Designing a minibinder against a Devosiaceae cytidine deaminase

The target is cytidine deaminase from Devosiaceae: MSENDKALFAAAEAVRGKAYAPYSNFHVGAAILADDGKIYSGCNIENASYPVGNCAEPSAIAAMIAGGGKRIQRIYVTGPGVTPVTPCGACRQRIREFADLDVEVISHGVDGTPLVQTLEQLLPHSFGPAFLGR

The starting binder is: SDRYDRALNDRDEAAEFQRDFFDQGGGEALAEEFGFTDAIIEALREDPTAFRIFMRLFPDFLKPYADRQ

Co-folded model of the target and the binder:
């Protein structure tokens, strides 16, 4: 792991401990290296009505935007055990709004090997800002 | 350092080093060196398991703080 990836892992793992997951006990953390050089973070926030829970990735994006970061340069997602916790389909689209297609999404369990995928690999032929003139 | 190595393997030693690190301005150092935001710094301050993971990943950054007794 590069020094940047070690820092992102450490950050994501640290905030994973803050997750609100009383229903599943499945605690996920995310850390974003933003265009401003800062690392922003978020954890999952379950709701008794599951469809309105909030994943770690959008929580980290919210922190980035509120903190003044504008673009995702790299995002790291951690969960329990050895199995990488890849973003769900909705979260892949949420990342797409703020990231170029070559941005790497790293998914890592505490004891496992990181899985590194570009946003394009996770979301081929994706709808994005250019479709609306951006 | 012997203190650093003991802290990696002993929860009470780790908690003591964690407190000393943050008492020595460690939070400002984390922000400056890694770009960590306040939420990440606070998580490292309050969670010894997270801090020990960080100790394993960044010994060169942290060891000087163990030597400032």

All structures and outcomes here are model predictions, so experiments might show something different.

The binder's loop residue G35 shares a backbone hydrogen bond with target I39, and its F54 rests on target A10. Would a candidate with G35->W and F54->L bind more weakly or more strongly than the template, the best design so far? Far more weakly, the prediction says. W35 keeps the bond and meets target K38, and binder A43 reaches target K18, but L54 only grazes A10. Either lost loop flexibility or thinner packing could be responsible.

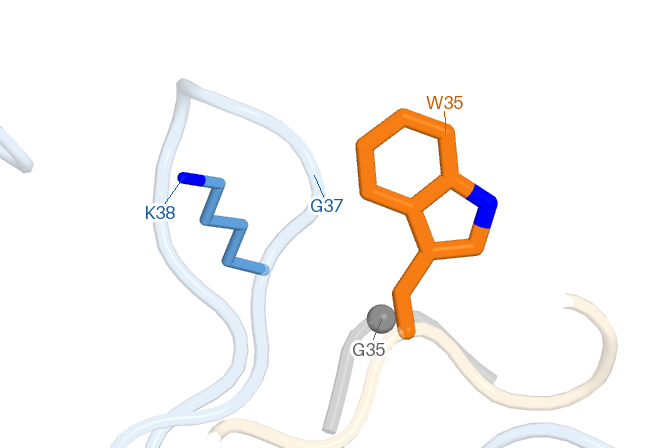
G35->W near target G37 and K38, with the old side chain gray, the new one orange and target residues blue. These views use one predicted model apiece and draw its polar contacts as dashes; a bond that most other predictions lack is treated as absent in the text.

Binder F34, in helix 3, brushes target A7 and I39. Which binds more strongly, the template or F34->M? The template, by a wide predicted margin. The candidate finds no reliable position on the target. Despite its light contact, the rigid ring may brace this edge in a way flexible methionine cannot.

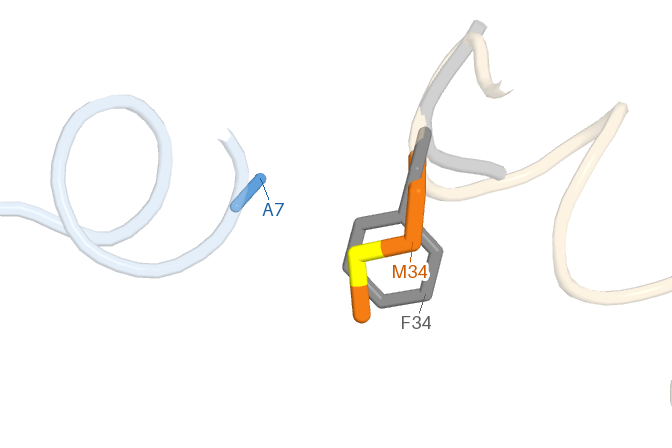
F34->M beside target A7.

The binder's loop residue F58 lies against target K6 and A7. What is the likely effect of F58->W? A large predicted loss, with no dependable bound structure. The larger double ring may not fit against the target helix.

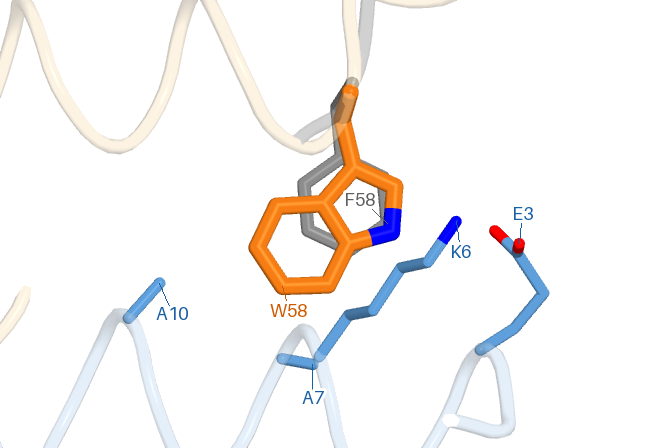
F58->W overlaid on the template's pose, near target E3, K6, A7 and A10.

Binder A39, in helix 4, skims target V15 and S41. Does A39->D raise, lower or preserve binding? It raises predicted binding, and this candidate becomes the template. D39 only brushes S41, so contacts do not explain the gain. Aspartate may suit the exposed rim, or stabilize the beginning of its helix.

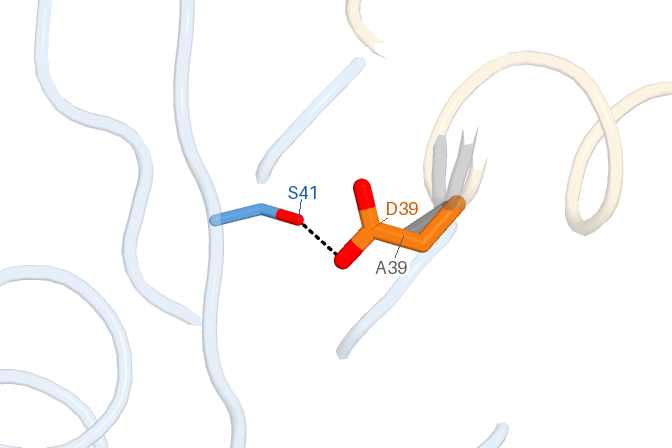
A39->D beside target S41.

The binder's loop residue F36 covers target A7 and I39, while F58 meets target K6 and A7. What would you expect F36->G with F58->M to do? Weaken binding greatly, according to the model, which cannot place the candidate with confidence. Removing both rings probably uncovers the nonpolar patch around A7, though their shares cannot be separated.

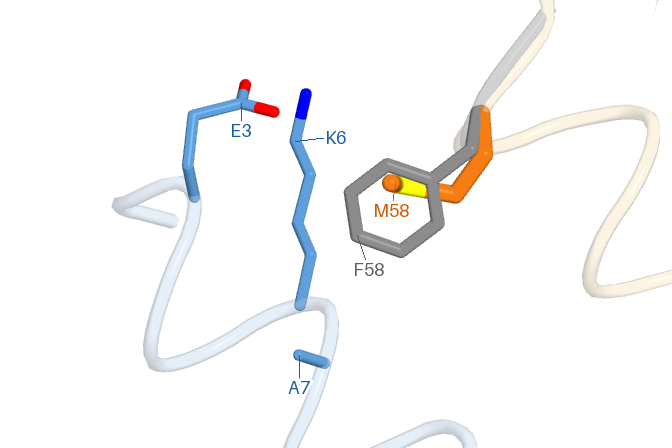
F58->M overlaid on the template's pose, near target E3, K6 and A7.

In binder helix 4, I40 nestles among target A11, I39 and S41, and A43 faces target A14. Would I40->V with A43->L bind more weakly or more strongly? Much more weakly, as modelled. No convincing complex forms. Valine may leave a gap between the target's helix and strand, leucine may crowd A14, or both.

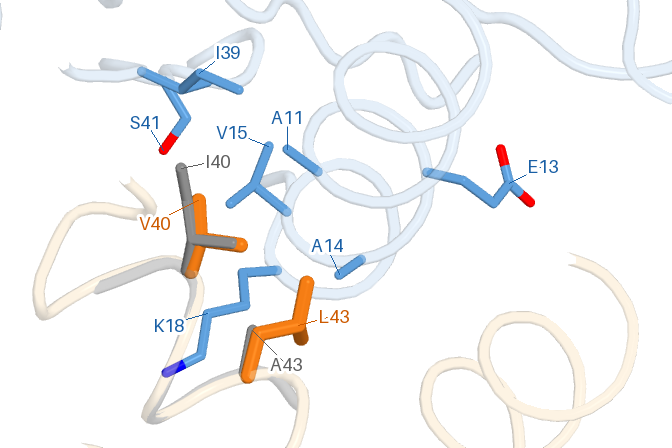
I40->V and A43->L overlaid on the template's pose, near target A11, A14, I39 and S41.

Binder F36 spans target A7 and I39, and D39 grazes target S41. How does F36->A with D39->E rank against the template? The template is predicted to be far stronger, and the candidate's placement is uncertain. The missing ring is the likelier cause, since alanine fills little of its space, but glutamate may contribute.

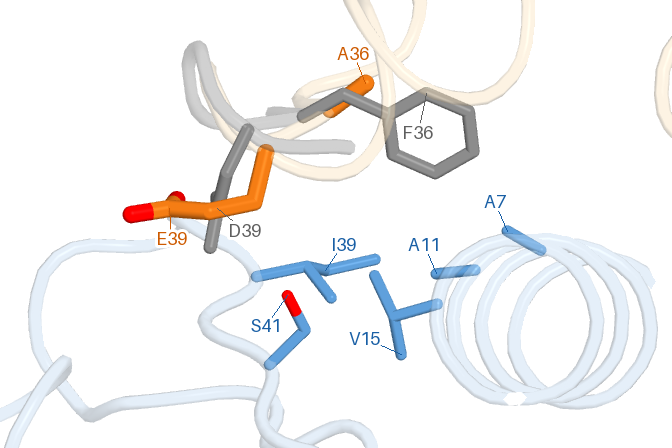
F36->A and D39->E overlaid on the template's pose, near target A7, A11, V15, I39 and S41.

Binder A43 sets its methyl group against target A14. What is the likely effect of A43->G? A steep drop in computed binding. G43 makes only faint contact with target A14 and K18, and binder T37 loses its backbone-to-backbone bond with target I39. Glycine removes packing and tends to loosen helices, which may disturb the neighboring loop.

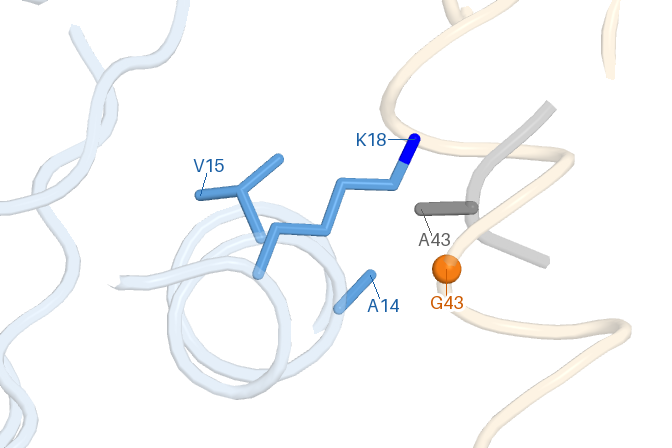
A43->G near target A14, V15 and K18.

Binder D39 lightly meets target S41, and I53, in helix 5, lightly meets target F9 and E13. Does D39->S with I53->Y raise, lower or preserve binding? It sharply lowers predicted binding, leaving no settled arrangement. Tyrosine may be too bulky here, and serine may forfeit what aspartate supplied.

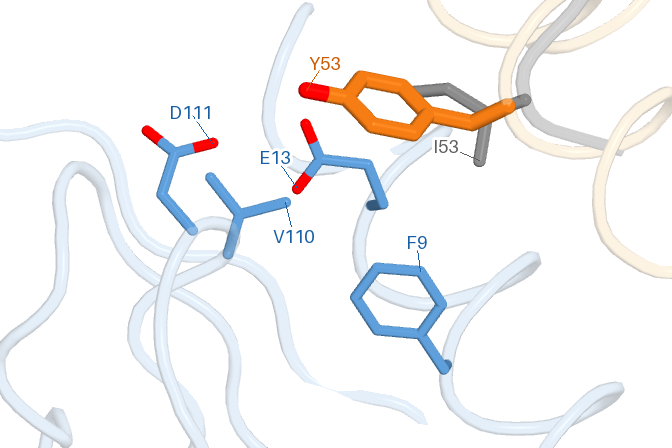
I53->Y near target F9, E13, V110 and D111.

In binder helix 5, F54 contacts target A10, and L57 contacts target K6, F9 and A10. What would you expect from F54->Y with L57->I? Much weaker binding is predicted, and the candidate does not dock convincingly. Tyrosine may bury a hydroxyl without a partner, while isoleucine's branch near the backbone could spoil the fit.

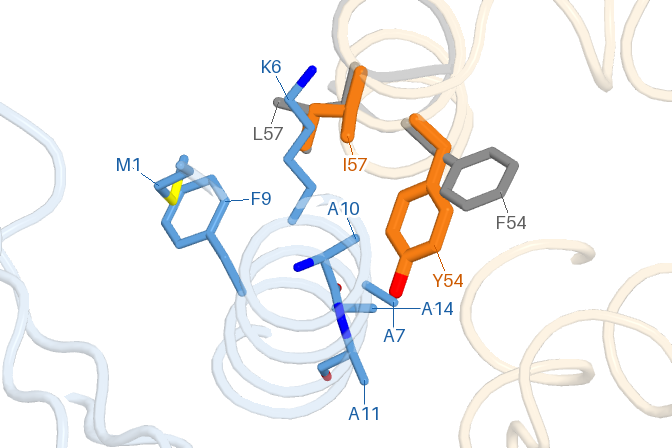
L57->I and F54->Y overlaid on the template's pose, near target K6, F9 and A10.

Binder F36 sits over target A7 and I39, and L57 over target K6, F9 and A10. Would F36->I with L57->R bind more weakly or more strongly? Far more weakly in the model, with no trustworthy complex. Arginine brings positive charge to a greasy patch beside K6, and isoleucine lacks the ring's broad face. Either could be at fault.

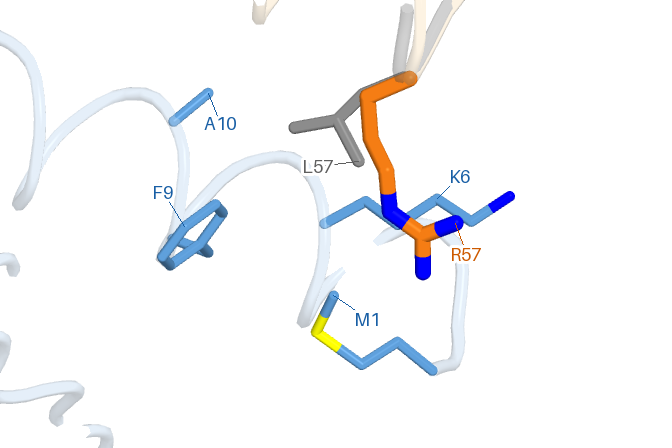
L57->R overlaid on the template's pose, near target M1, K6, F9 and A10.

Binder D39 skims target S41, and F58 leans on target K6 and A7. Which binds more strongly, the template or D39->A with F58->Y? The template is predicted to lead by far, and the candidate has no clear docking position. The starting design docked with alanine at 39, so suspicion falls mainly on tyrosine's added hydroxyl.

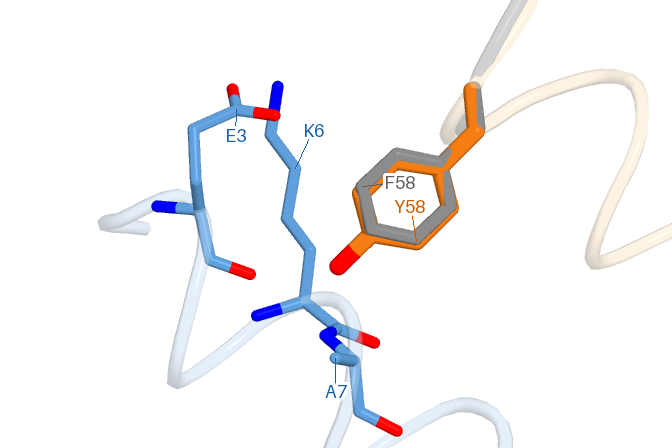
F58->Y overlaid on the template's pose, near target E3, K6 and A7.

The binder's loop residue T37 touches target K38 and Y40 and hydrogen-bonds to the backbone of target I39, partly through its own backbone. What is the likely effect of T37->P? A severe predicted loss, with no reliable binding geometry. Proline has neither a backbone NH nor a hydroxyl, so it probably cannot pair with the target strand.

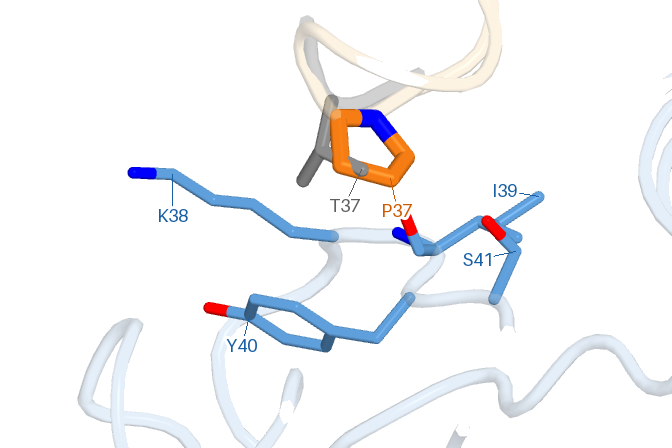
T37->P overlaid on the template's pose, near target K38, I39, Y40 and S41.

Binder D2, in helix 1, and T49, in helix 5, make no lasting contact with the target. Does D2->E with T49->S raise, lower or preserve binding? It raises predicted binding, and both replacements enter the template. Neither new residue holds a steady contact, but binder I53 now rests against target E13. The benefit is presumably indirect and cannot be assigned to either one.

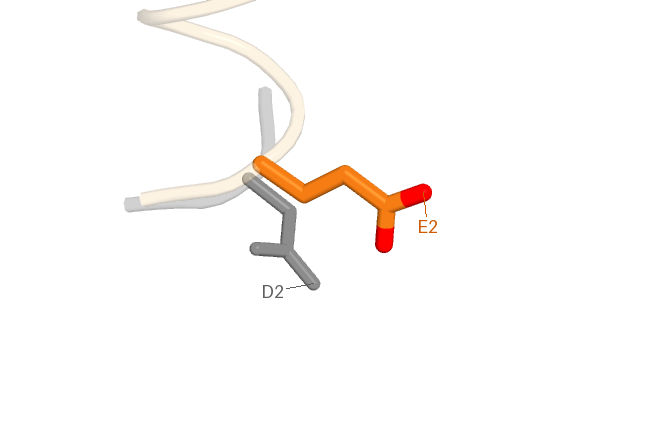
D2->E, with no target residue close enough to be drawn.

Binder L57 lies across target K6, F9 and A10. What would you expect L57->I alone to do? Weaken predicted binding considerably. I57 touches the same three residues, so the contacts do not explain it. Isoleucine's branching may fit the surface or the binder's helix less well, which could also account for the earlier loss with F54->Y.

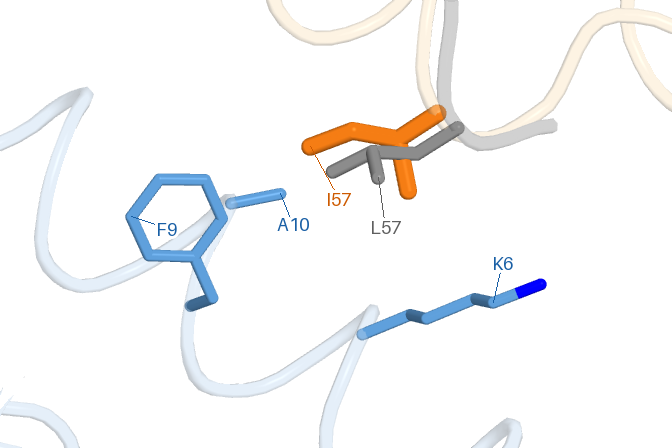
L57->I near target K6, F9 and A10.

Binder L44, in helix 4, meets target A14, and F54 meets target A10. Would L44->F with F54->L bind more weakly or more strongly? More strongly, by prediction, and the pair joins the template. F44 covers both A10 and A14, while L54 only brushes A10. Binder F34, I40 and I53 gain packing against target A7, Y40 and A10, respectively. The new ring plausibly fills space the old one vacates, an option missing when F54->L accompanied G35->W. Neither replacement is tested alone.

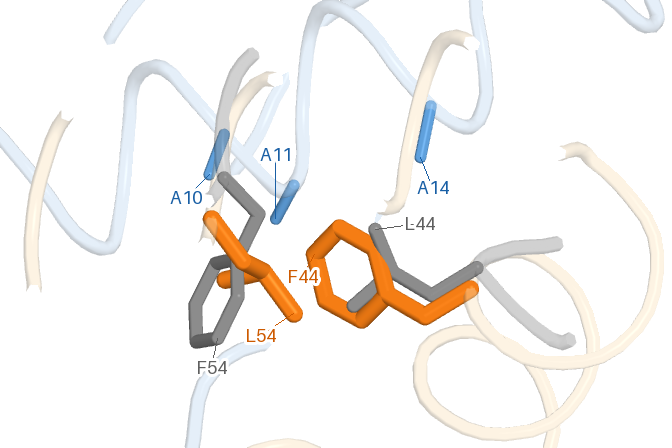
L44->F and F54->L near target A10, A11 and A14.

Binder F34 now presses on target A7, and A43 on target A14. How does F34->L with A43->E rank against the template? The template appears far stronger in the model. E43 contacts target A14, V15 and K18 and hydrogen-bonds to the V15 backbone. However, L34 only skims target E3, A7 and I39, and binder T37 loses its backbone-to-backbone bond with I39. The added contacts seem not to repay a disturbed fit, whichever replacement causes it.

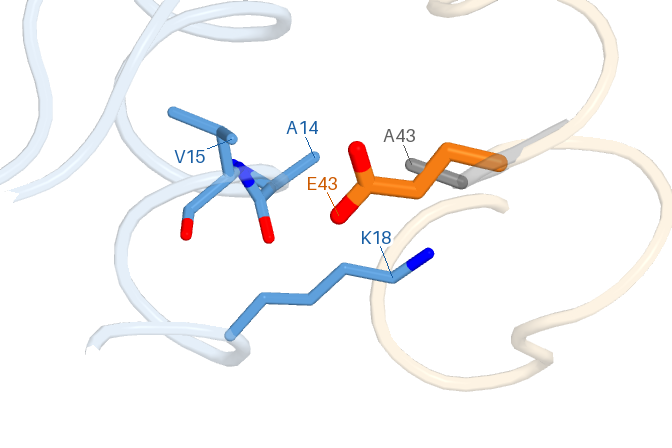
A43->E near target A14, V15 and K18.

Binder T37 bonds to target I39 and touches K38 and Y40, while binder I40 sits among target A11, I39, Y40 and S41. What is the likely effect of T37->F with I40->Q? A large fall in predicted binding, with no well-defined complex. Phenylalanine removes a hydrogen-bonding hydroxyl, and glutamine puts a polar group in a mostly nonpolar hollow. Both may matter.

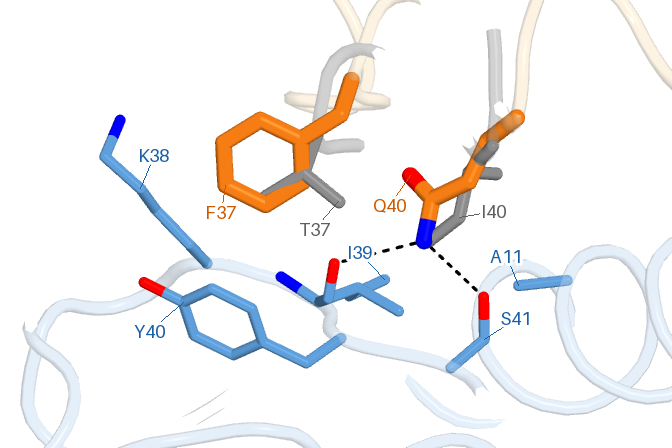
I40->Q and T37->F overlaid on the template's pose, near target A11, K38, I39, Y40 and S41.

Binder F58 rests against target K6 and A7. Does F58->L raise, lower or preserve binding? It lowers predicted binding, though less drastically than tryptophan did. L58 keeps both contacts and adds target E3, and binder L57 gains target A10. But binder T37 loses its backbone-to-backbone bond with target I39, and I53 leaves target F9. Leucine may be greasy enough to stay in place while shifting the binder slightly.

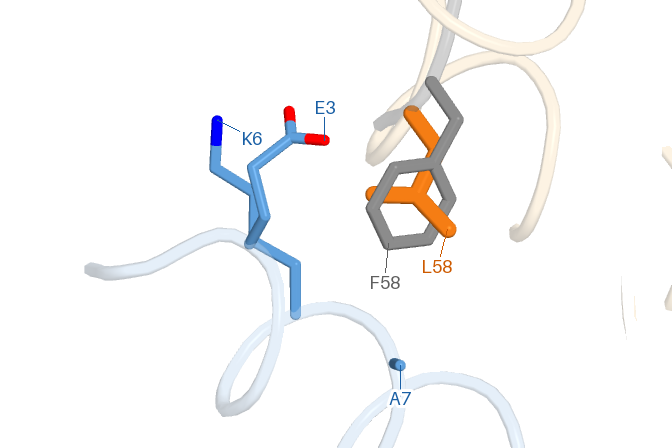
F58->L near target E3, K6 and A7.

The best design carries D2->E, A39->D, L44->F, T49->S and F54->L. It is predicted to bind far better than the start, with a confidently modelled interface.

Its sequence is: SERYDRALNDRDEAAEFQRDFFDQGGGEALAEEFGFTDDIIEAFREDPSAFRILMRLFPDFLKPYADRQ

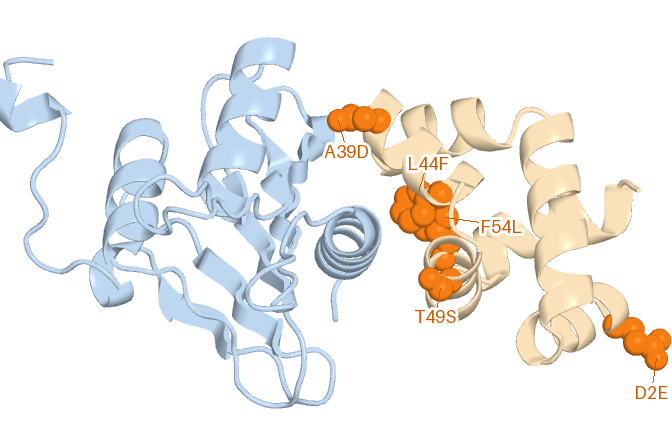
The final complex, with the target pale blue, the binder pale orange and side chains that differ from the start as orange spheres.

The predictions favor a binder that covers the target's helical face at A7, A10, A11 and A14 with closely fitted nonpolar side chains while pairing with its strand at I39. Binder G35 and T37 supply that pairing, so the model prefers a small residue at 35 and threonine's NH and hydroxyl at 37. Phenylalanines at 34, 36 and 58 surround target A7, I40 bridges helix and strand, and small alanines at 43 and 50 face target A14. F44, together with the smaller L54, covers target A10 and A14, while I53 and L57 extend over target F9. At the rim, aspartate is favored at 39, and binder E46 forms a salt bridge with target K18, although no candidate tests it.

The predictions argue against exchanging the rings around A7, glycine at 43, proline at 37 and even isoleucine for leucine at 57. Paired replacements also suggest avoiding bulk at 43 and polar groups at 40 or 57. Extra contacts alone do not ensure a predicted gain, and every candidate that docks but loses T37's backbone-to-backbone bond with target I39 fares worse.